Researcher: A phenylalanine on a strand is the lone aromatic residue at this site on toxin HigB-2 from Marinococcus. The target sequence is: MHREFIYTPTFDKRWERLKLSDTDLRELEQLLLEDPERGDTETGTGGIKKMRFAPSRSNQGKSGSYRVVYLNIPVTDRTICILIFTKSEQASLSKEEKNELKKLSIQLKQLYGQQ

The starting antibody Fv is: VH: DVQLQESGPSLVKPSQTLSLTCSVTGDTIDTRVWSWIRKFPGNRLEYMGYVLIFELAFYNPSLKSRISITRDTSKNQYYLDLNSVTTEDTATYYCANGDLEYWGQGTLVTVSA VL: DIVLTQSPATLSVTPGNSVSLSCRASQSVSNSLHWYQQKSHESPRLLIKYASTLESGIPSRFRGRGRGTRFRLSINSVETEDFGMYFCQQSFTVISTFGGGTKLEIK

How should I read the candidates?

Modeller: Every structure and outcome is a prediction, with no measured affinity behind it. Numbering is sequential along each chain. Binder residues are marked heavy or light; the rest are the target's.

Researcher: Would aspartate in place of heavy Glu55 likely compromise the binder's hold?

Modeller: Unlikely; the predicted hold stays about the same. The glutamate in CDR-H2 forms salt bridges with Arg14 and Arg17, while the shorter aspartate only grazes Thr10 and Arg17. Those bridges appear dispensable. The start remains the running best.

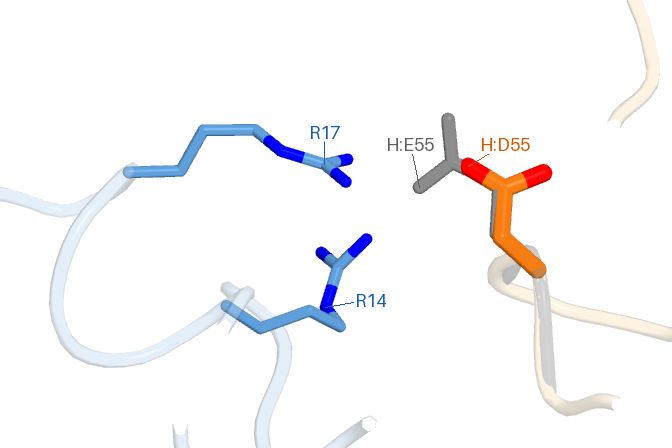
Aspartate in place of heavy Glu55 near Arg14 and Arg17, with the old side chain gray, the new orange and target residues blue. Here and below, any dashes link polar atoms that lie close in one sampled model; a bond that most other predictions lack is treated as absent in the text.

Researcher: Do threonine in place of heavy Val33 and alanine in place of light Val94 strengthen or weaken the complex?

Modeller: They weaken it greatly in the prediction, leaving no reliable pose. Heavy Val33 in CDR-H1 rests against Glu96, Glu97 and Glu100, and light Val94 in CDR-L3 against Lys103, Leu104 and Gln107. Neither mutation can be singled out, and both are dropped.

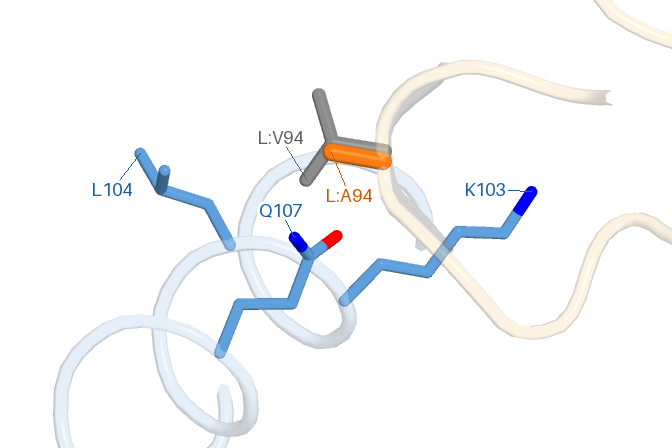
Alanine in place of light Val94, overlaid on the earlier pose beside Lys103, Leu104 and Gln107.

Researcher: Would you expect glycine in place of heavy Phe54 to loosen the hold?

Modeller: No, the modelled hold is essentially unchanged. The CDR-H2 ring lies against Arg14, Leu83, Phe85, Glu89 and Gln90, whereas glycine only skims the site. Heavy Asp99 gains contact with Glu96, but the contacts hardly explain such tolerance. Phenylalanine stays.

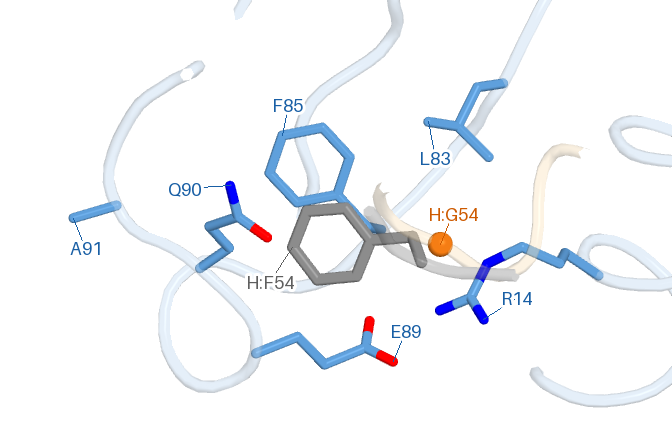
Glycine in place of heavy Phe54, with Arg14, Leu83, Phe85 and Glu89.

Researcher: Any binding penalty from isoleucine in place of heavy Ala57?

Modeller: Yes, a predicted penalty, so alanine stays. Either residue just brushes Thr10. However, heavy Ile53 loses its backbone hydrogen bond to Glu97, and heavy Glu55 its bridge to Arg14, suggesting that the branched side chain disturbs CDR-H2.

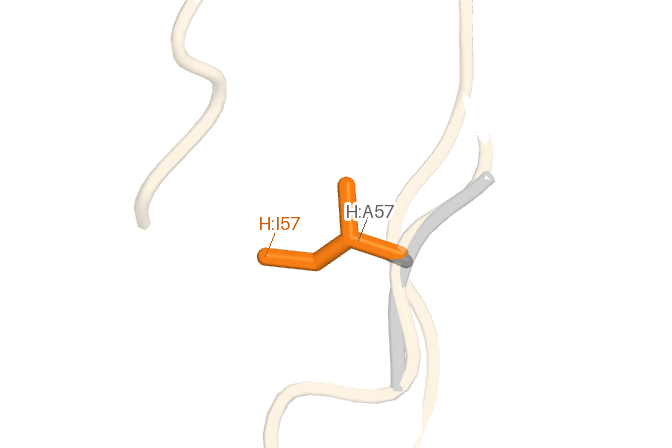
Isoleucine in place of heavy Ala57, with no target residue close enough to draw.

Researcher: What is the expected effect of phenylalanine in place of light Val94?

Modeller: It is expected to diminish binding. Valine nestles against Lys103, Leu104 and Gln107, and its backbone hydrogen bonds to Gln107. Phenylalanine keeps only the packing against Gln107, so the rigid ring probably fits this helix surface poorly. It is dropped.

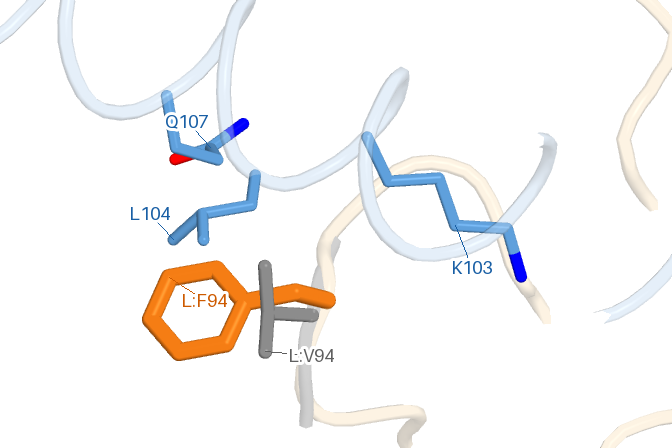
Phenylalanine in place of light Val94, with Lys103, Leu104 and Gln107.

Researcher: Would alanine in place of heavy Phe54 and proline in place of light Thr93 likely compromise the hold?

Modeller: Yes, the predicted loss is large, and neither is kept. Alanine still meets Arg14 and Phe85, and heavy Ile53 gains contact with Phe85 and Gln90. Proline gives up most of threonine's packing against Gln107. Since glycine is tolerated at heavy 54, I suspect proline constrains CDR-L3, but this candidate cannot establish that.

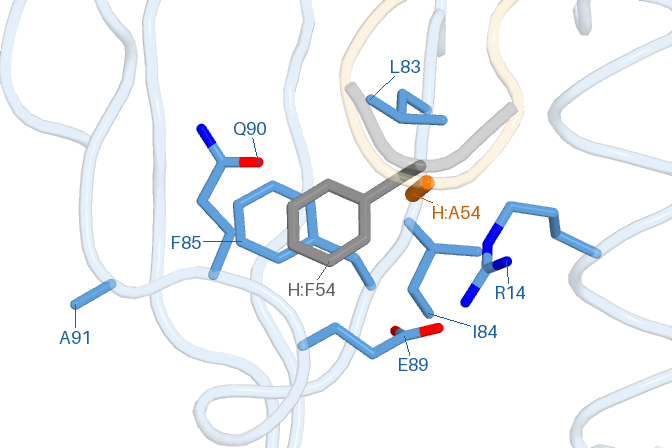
Alanine in place of heavy Phe54, with Arg14, Leu83, Phe85 and Gln90.

Researcher: Does arginine in place of heavy Thr31 strengthen or weaken the complex?

Modeller: It strengthens the modelled complex and becomes the running best. This CDR-H1 position keeps its backbone hydrogen bond to Ser94, and the longer side chain reaches Ala91. That may help, although heavy Val33 and heavy Ile53 lose contacts around Leu93 and Glu97, so the explanation is incomplete.

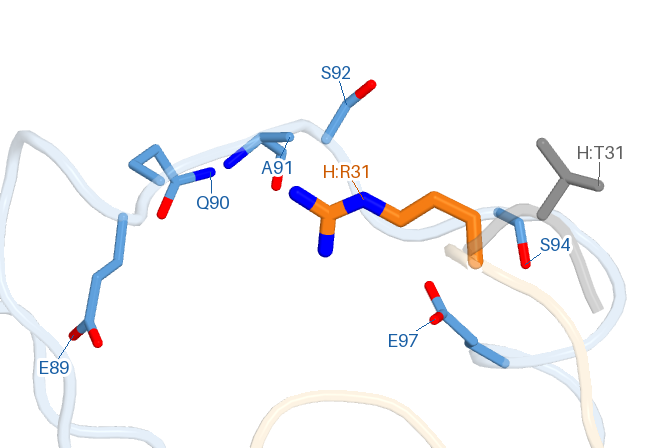
Arginine in place of heavy Thr31, with Ala91, Ser92 and Ser94.

Researcher: Would you expect glycine in place of heavy Arg31 and leucine in place of light Val94 to loosen the hold?

Modeller: No, they are predicted to tighten it, and both enter the running best. Glycine gives up Ala91 but keeps the Ser94 bond, which needs no side chain. Leucine holds on to Lys103 and Leu104 while leaving Gln107. Its flexible hydrocarbon may suit them better, but the credit belongs to the pair.

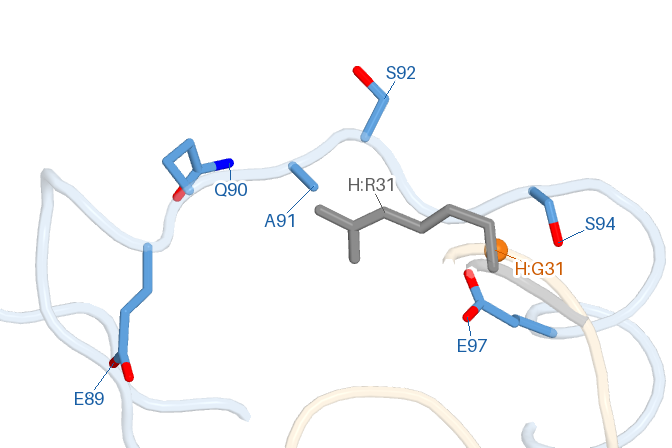
Glycine in place of heavy Arg31, with Ala91, Ser92 and Ser94.

Researcher: Any penalty from threonine in place of heavy Tyr50 and methionine in place of heavy Gly98?

Modeller: None predicted, and no bonus either. Tyrosine's hydrogen bond and packing with Glu100 fade to a light touch, and methionine in CDR-H3 finds no lasting partner. A new salt bridge from heavy Arg32 to Glu96 and extra packing by heavy Val33 may compensate. Neither mutation is kept.

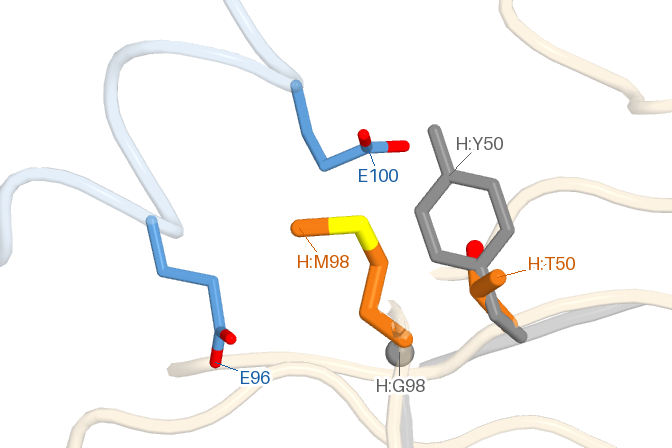
Threonine in place of heavy Tyr50 and methionine in place of heavy Gly98, with Glu96 and Glu100.

Researcher: What effect do you expect from tyrosine in place of heavy Gly31 and aspartate in place of heavy Phe54?

Modeller: They are expected to diminish binding, so both are dropped. Tyrosine adds packing against Gln90 and a hydrogen bond to the Ala91 backbone. Aspartate loses the ring's contacts and brings negative charge near Glu89. Repulsion is a plausible cause, though the mutations are not separated.

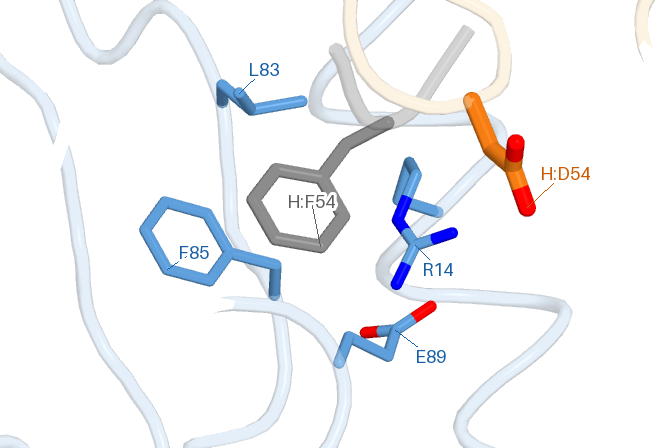
Aspartate in place of heavy Phe54, with Arg14, Leu83, Phe85 and Glu89.

Researcher: Would tyrosine in place of heavy Phe54 likely compromise the hold?

Modeller: Unlikely; the predicted hold tightens, making this the running best. The ring still lies against Leu83, Phe85 and Glu89, and also meets Gln90. Its hydroxyl bonds to the Ala91 backbone, and its own backbone to Arg14. As removing the ring costs little, these polar links probably supply the gain.

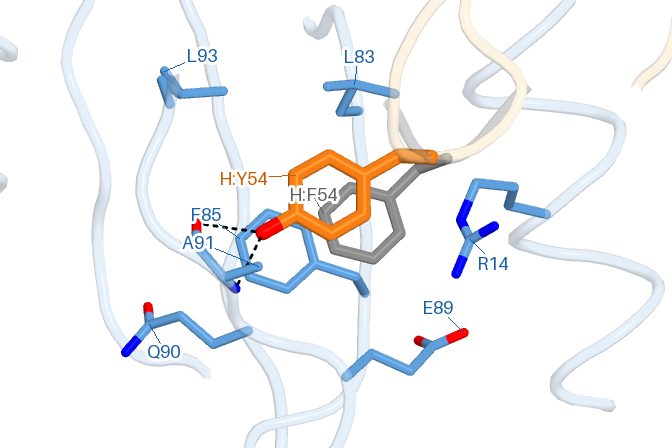
Tyrosine in place of heavy Phe54, with Arg14, Leu83, Phe85, Gln90 and Ala91.

Researcher: Does glutamate in place of heavy Asp99 strengthen or weaken the complex?

Modeller: Neither, by prediction. Aspartate in CDR-H3 sits near the similarly charged Glu96, while glutamate makes only glancing contact with it. The charge remains and no attraction is added, which may explain the tie. Aspartate stays.

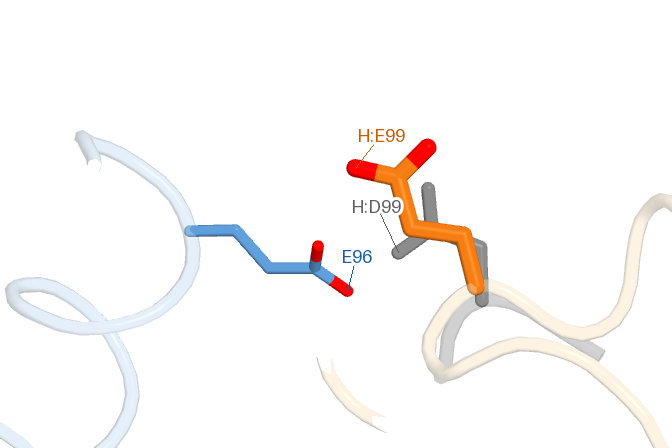
Glutamate in place of heavy Asp99, with Glu96.

Researcher: Would you expect tryptophan in place of heavy Leu52 to loosen the hold?

Modeller: No, the computed hold is about the same. Leucine touches Glu97, and tryptophan extends to Glu100 and Leu101. But the binder shifts, breaking the backbone bonds from heavy Gly31 to Ser94 and heavy Val33 to Glu96. Gains and losses seem to cancel, and leucine stays.

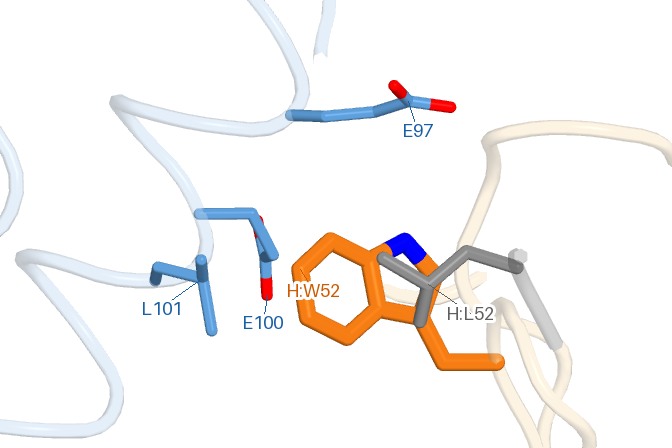
Tryptophan in place of heavy Leu52, with Glu97, Glu100 and Leu101.

Researcher: Any penalty from lysine in place of heavy Gly31 and tyrosine in place of heavy Ile53?

Modeller: Yes, a modelled penalty, and both are dropped. Lysine adds a hydrogen bond to the Ser92 backbone, and tyrosine spreads beyond Glu97 to Leu83 and Leu93. Heavy Tyr54 loses its Arg14 bond while gaining one to the Glu89 backbone. Neighbouring rings may crowd each other, but the contacts leave the cause unclear.

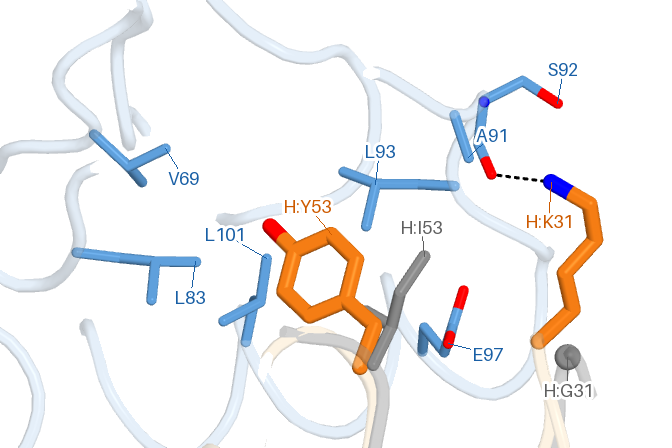
Tyrosine in place of heavy Ile53 and lysine in place of heavy Gly31, with Leu83, Ser92, Leu93 and Glu97.

Researcher: What is the expected effect of serine in place of light Thr93?

Modeller: No real effect is expected. Both small hydroxyl side chains merely skim Lys103, so the lost methyl group probably contributes little. Threonine stays.

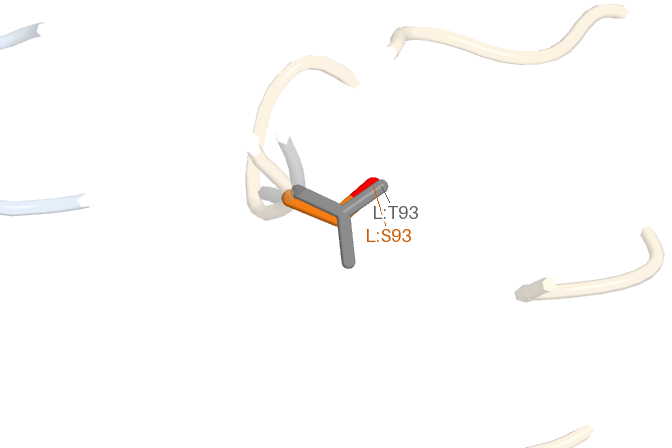
Serine in place of light Thr93, with no target residue near enough to show.

Researcher: Would glutamine in place of light Ser91 and arginine in place of light Leu94 likely compromise the hold?

Modeller: Yes, the prediction is a weaker hold, so neither is kept. Glutamine loses serine's backbone bond to Lys103. Arginine gains a salt bridge to Glu100 and hydrogen bonds to Gln107 and the Lys103 backbone, but abandons Leu104. The new polar links apparently fail to repay those losses, though either mutation could be responsible.

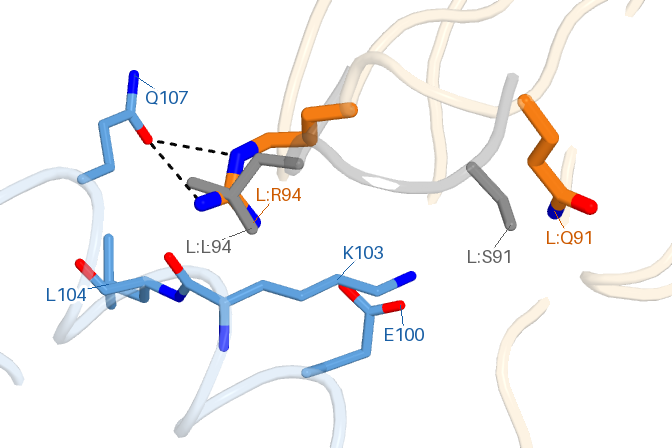
Arginine in place of light Leu94 and glutamine in place of light Ser91, with Glu100, Lys103, Leu104 and Gln107.

Researcher: Does threonine in place of heavy Val33, on its own, strengthen or weaken the complex?

Modeller: It is predicted to do neither, and valine stays. Threonine keeps the packing and backbone bond with Glu96 and adds a side-chain hydrogen bond, while heavy Tyr54 loses contacts with Arg14, Glu89 and Gln90. This hints that the earlier collapse involves alanine at light 94, although the background differs.

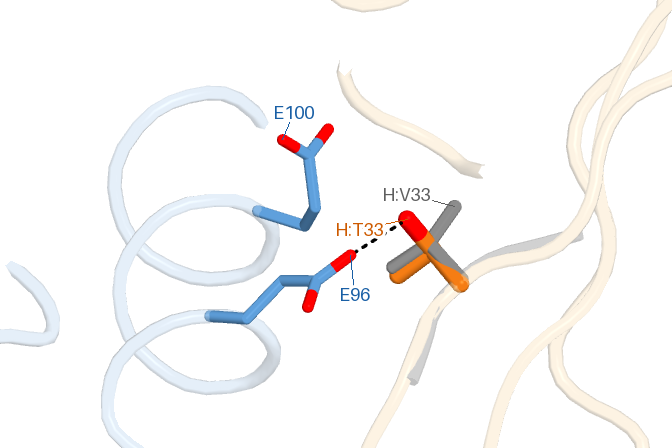
Threonine in place of heavy Val33, with Glu96 and Glu100.

Researcher: Which design is best overall?

Modeller: The one with glycine in place of heavy Thr31, tyrosine in place of heavy Phe54 and leucine in place of light Val94. Its predicted binding is far better than the start's, with a confidently modelled interface. Its sequence is: VH: DVQLQESGPSLVKPSQTLSLTCSVTGDTIDGRVWSWIRKFPGNRLEYMGYVLIYELAFYNPSLKSRISITRDTSKNQYYLDLNSVTTEDTATYYCANGDLEYWGQGTLVTVSA VL: DIVLTQSPATLSVTPGNSVSLSCRASQSVSNSLHWYQQKSHESPRLLIKYASTLESGIPSRFRGRGRGTRFRLSINSVETEDFGMYFCQQSFTLISTFGGGTKLEIK

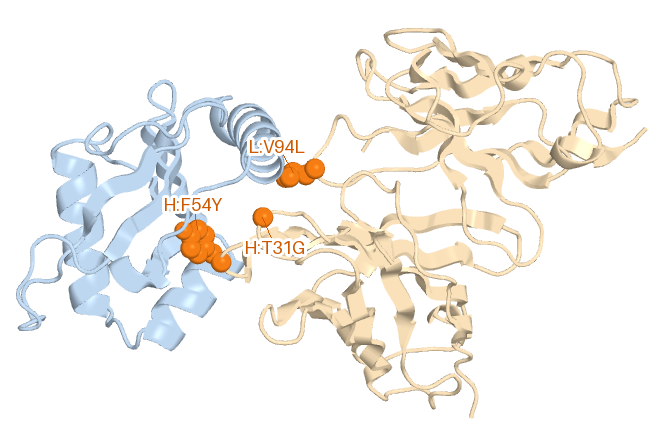
The final complex, with the target pale blue, the binder pale orange and side chains that differ from the start as orange spheres.

Researcher: What does this target want from a binder?

Modeller: The predictions favor tyrosine at heavy 54, covering Leu83 and Phe85 while bonding to the Ala91 backbone, and a medium aliphatic residue at light 94 against Lys103 and Leu104. Backbone bonds from heavy 31, heavy 33 and light 91 reach Ser94, Glu96 and Lys103; glycine suffices at heavy 31, and valine or threonine at heavy 33. Heavy Leu52, Ile53 and Tyr50 line Glu97 and Glu100, and heavy Phe58 covers Leu104.

They disfavor isoleucine at heavy 57 and phenylalanine at light 94. Paired mutations also cast suspicion on aspartate at heavy 54, tyrosine at heavy 53, proline at light 93, and alanine or arginine at light 94. Extra contacts are not expected to help when they displace existing ones.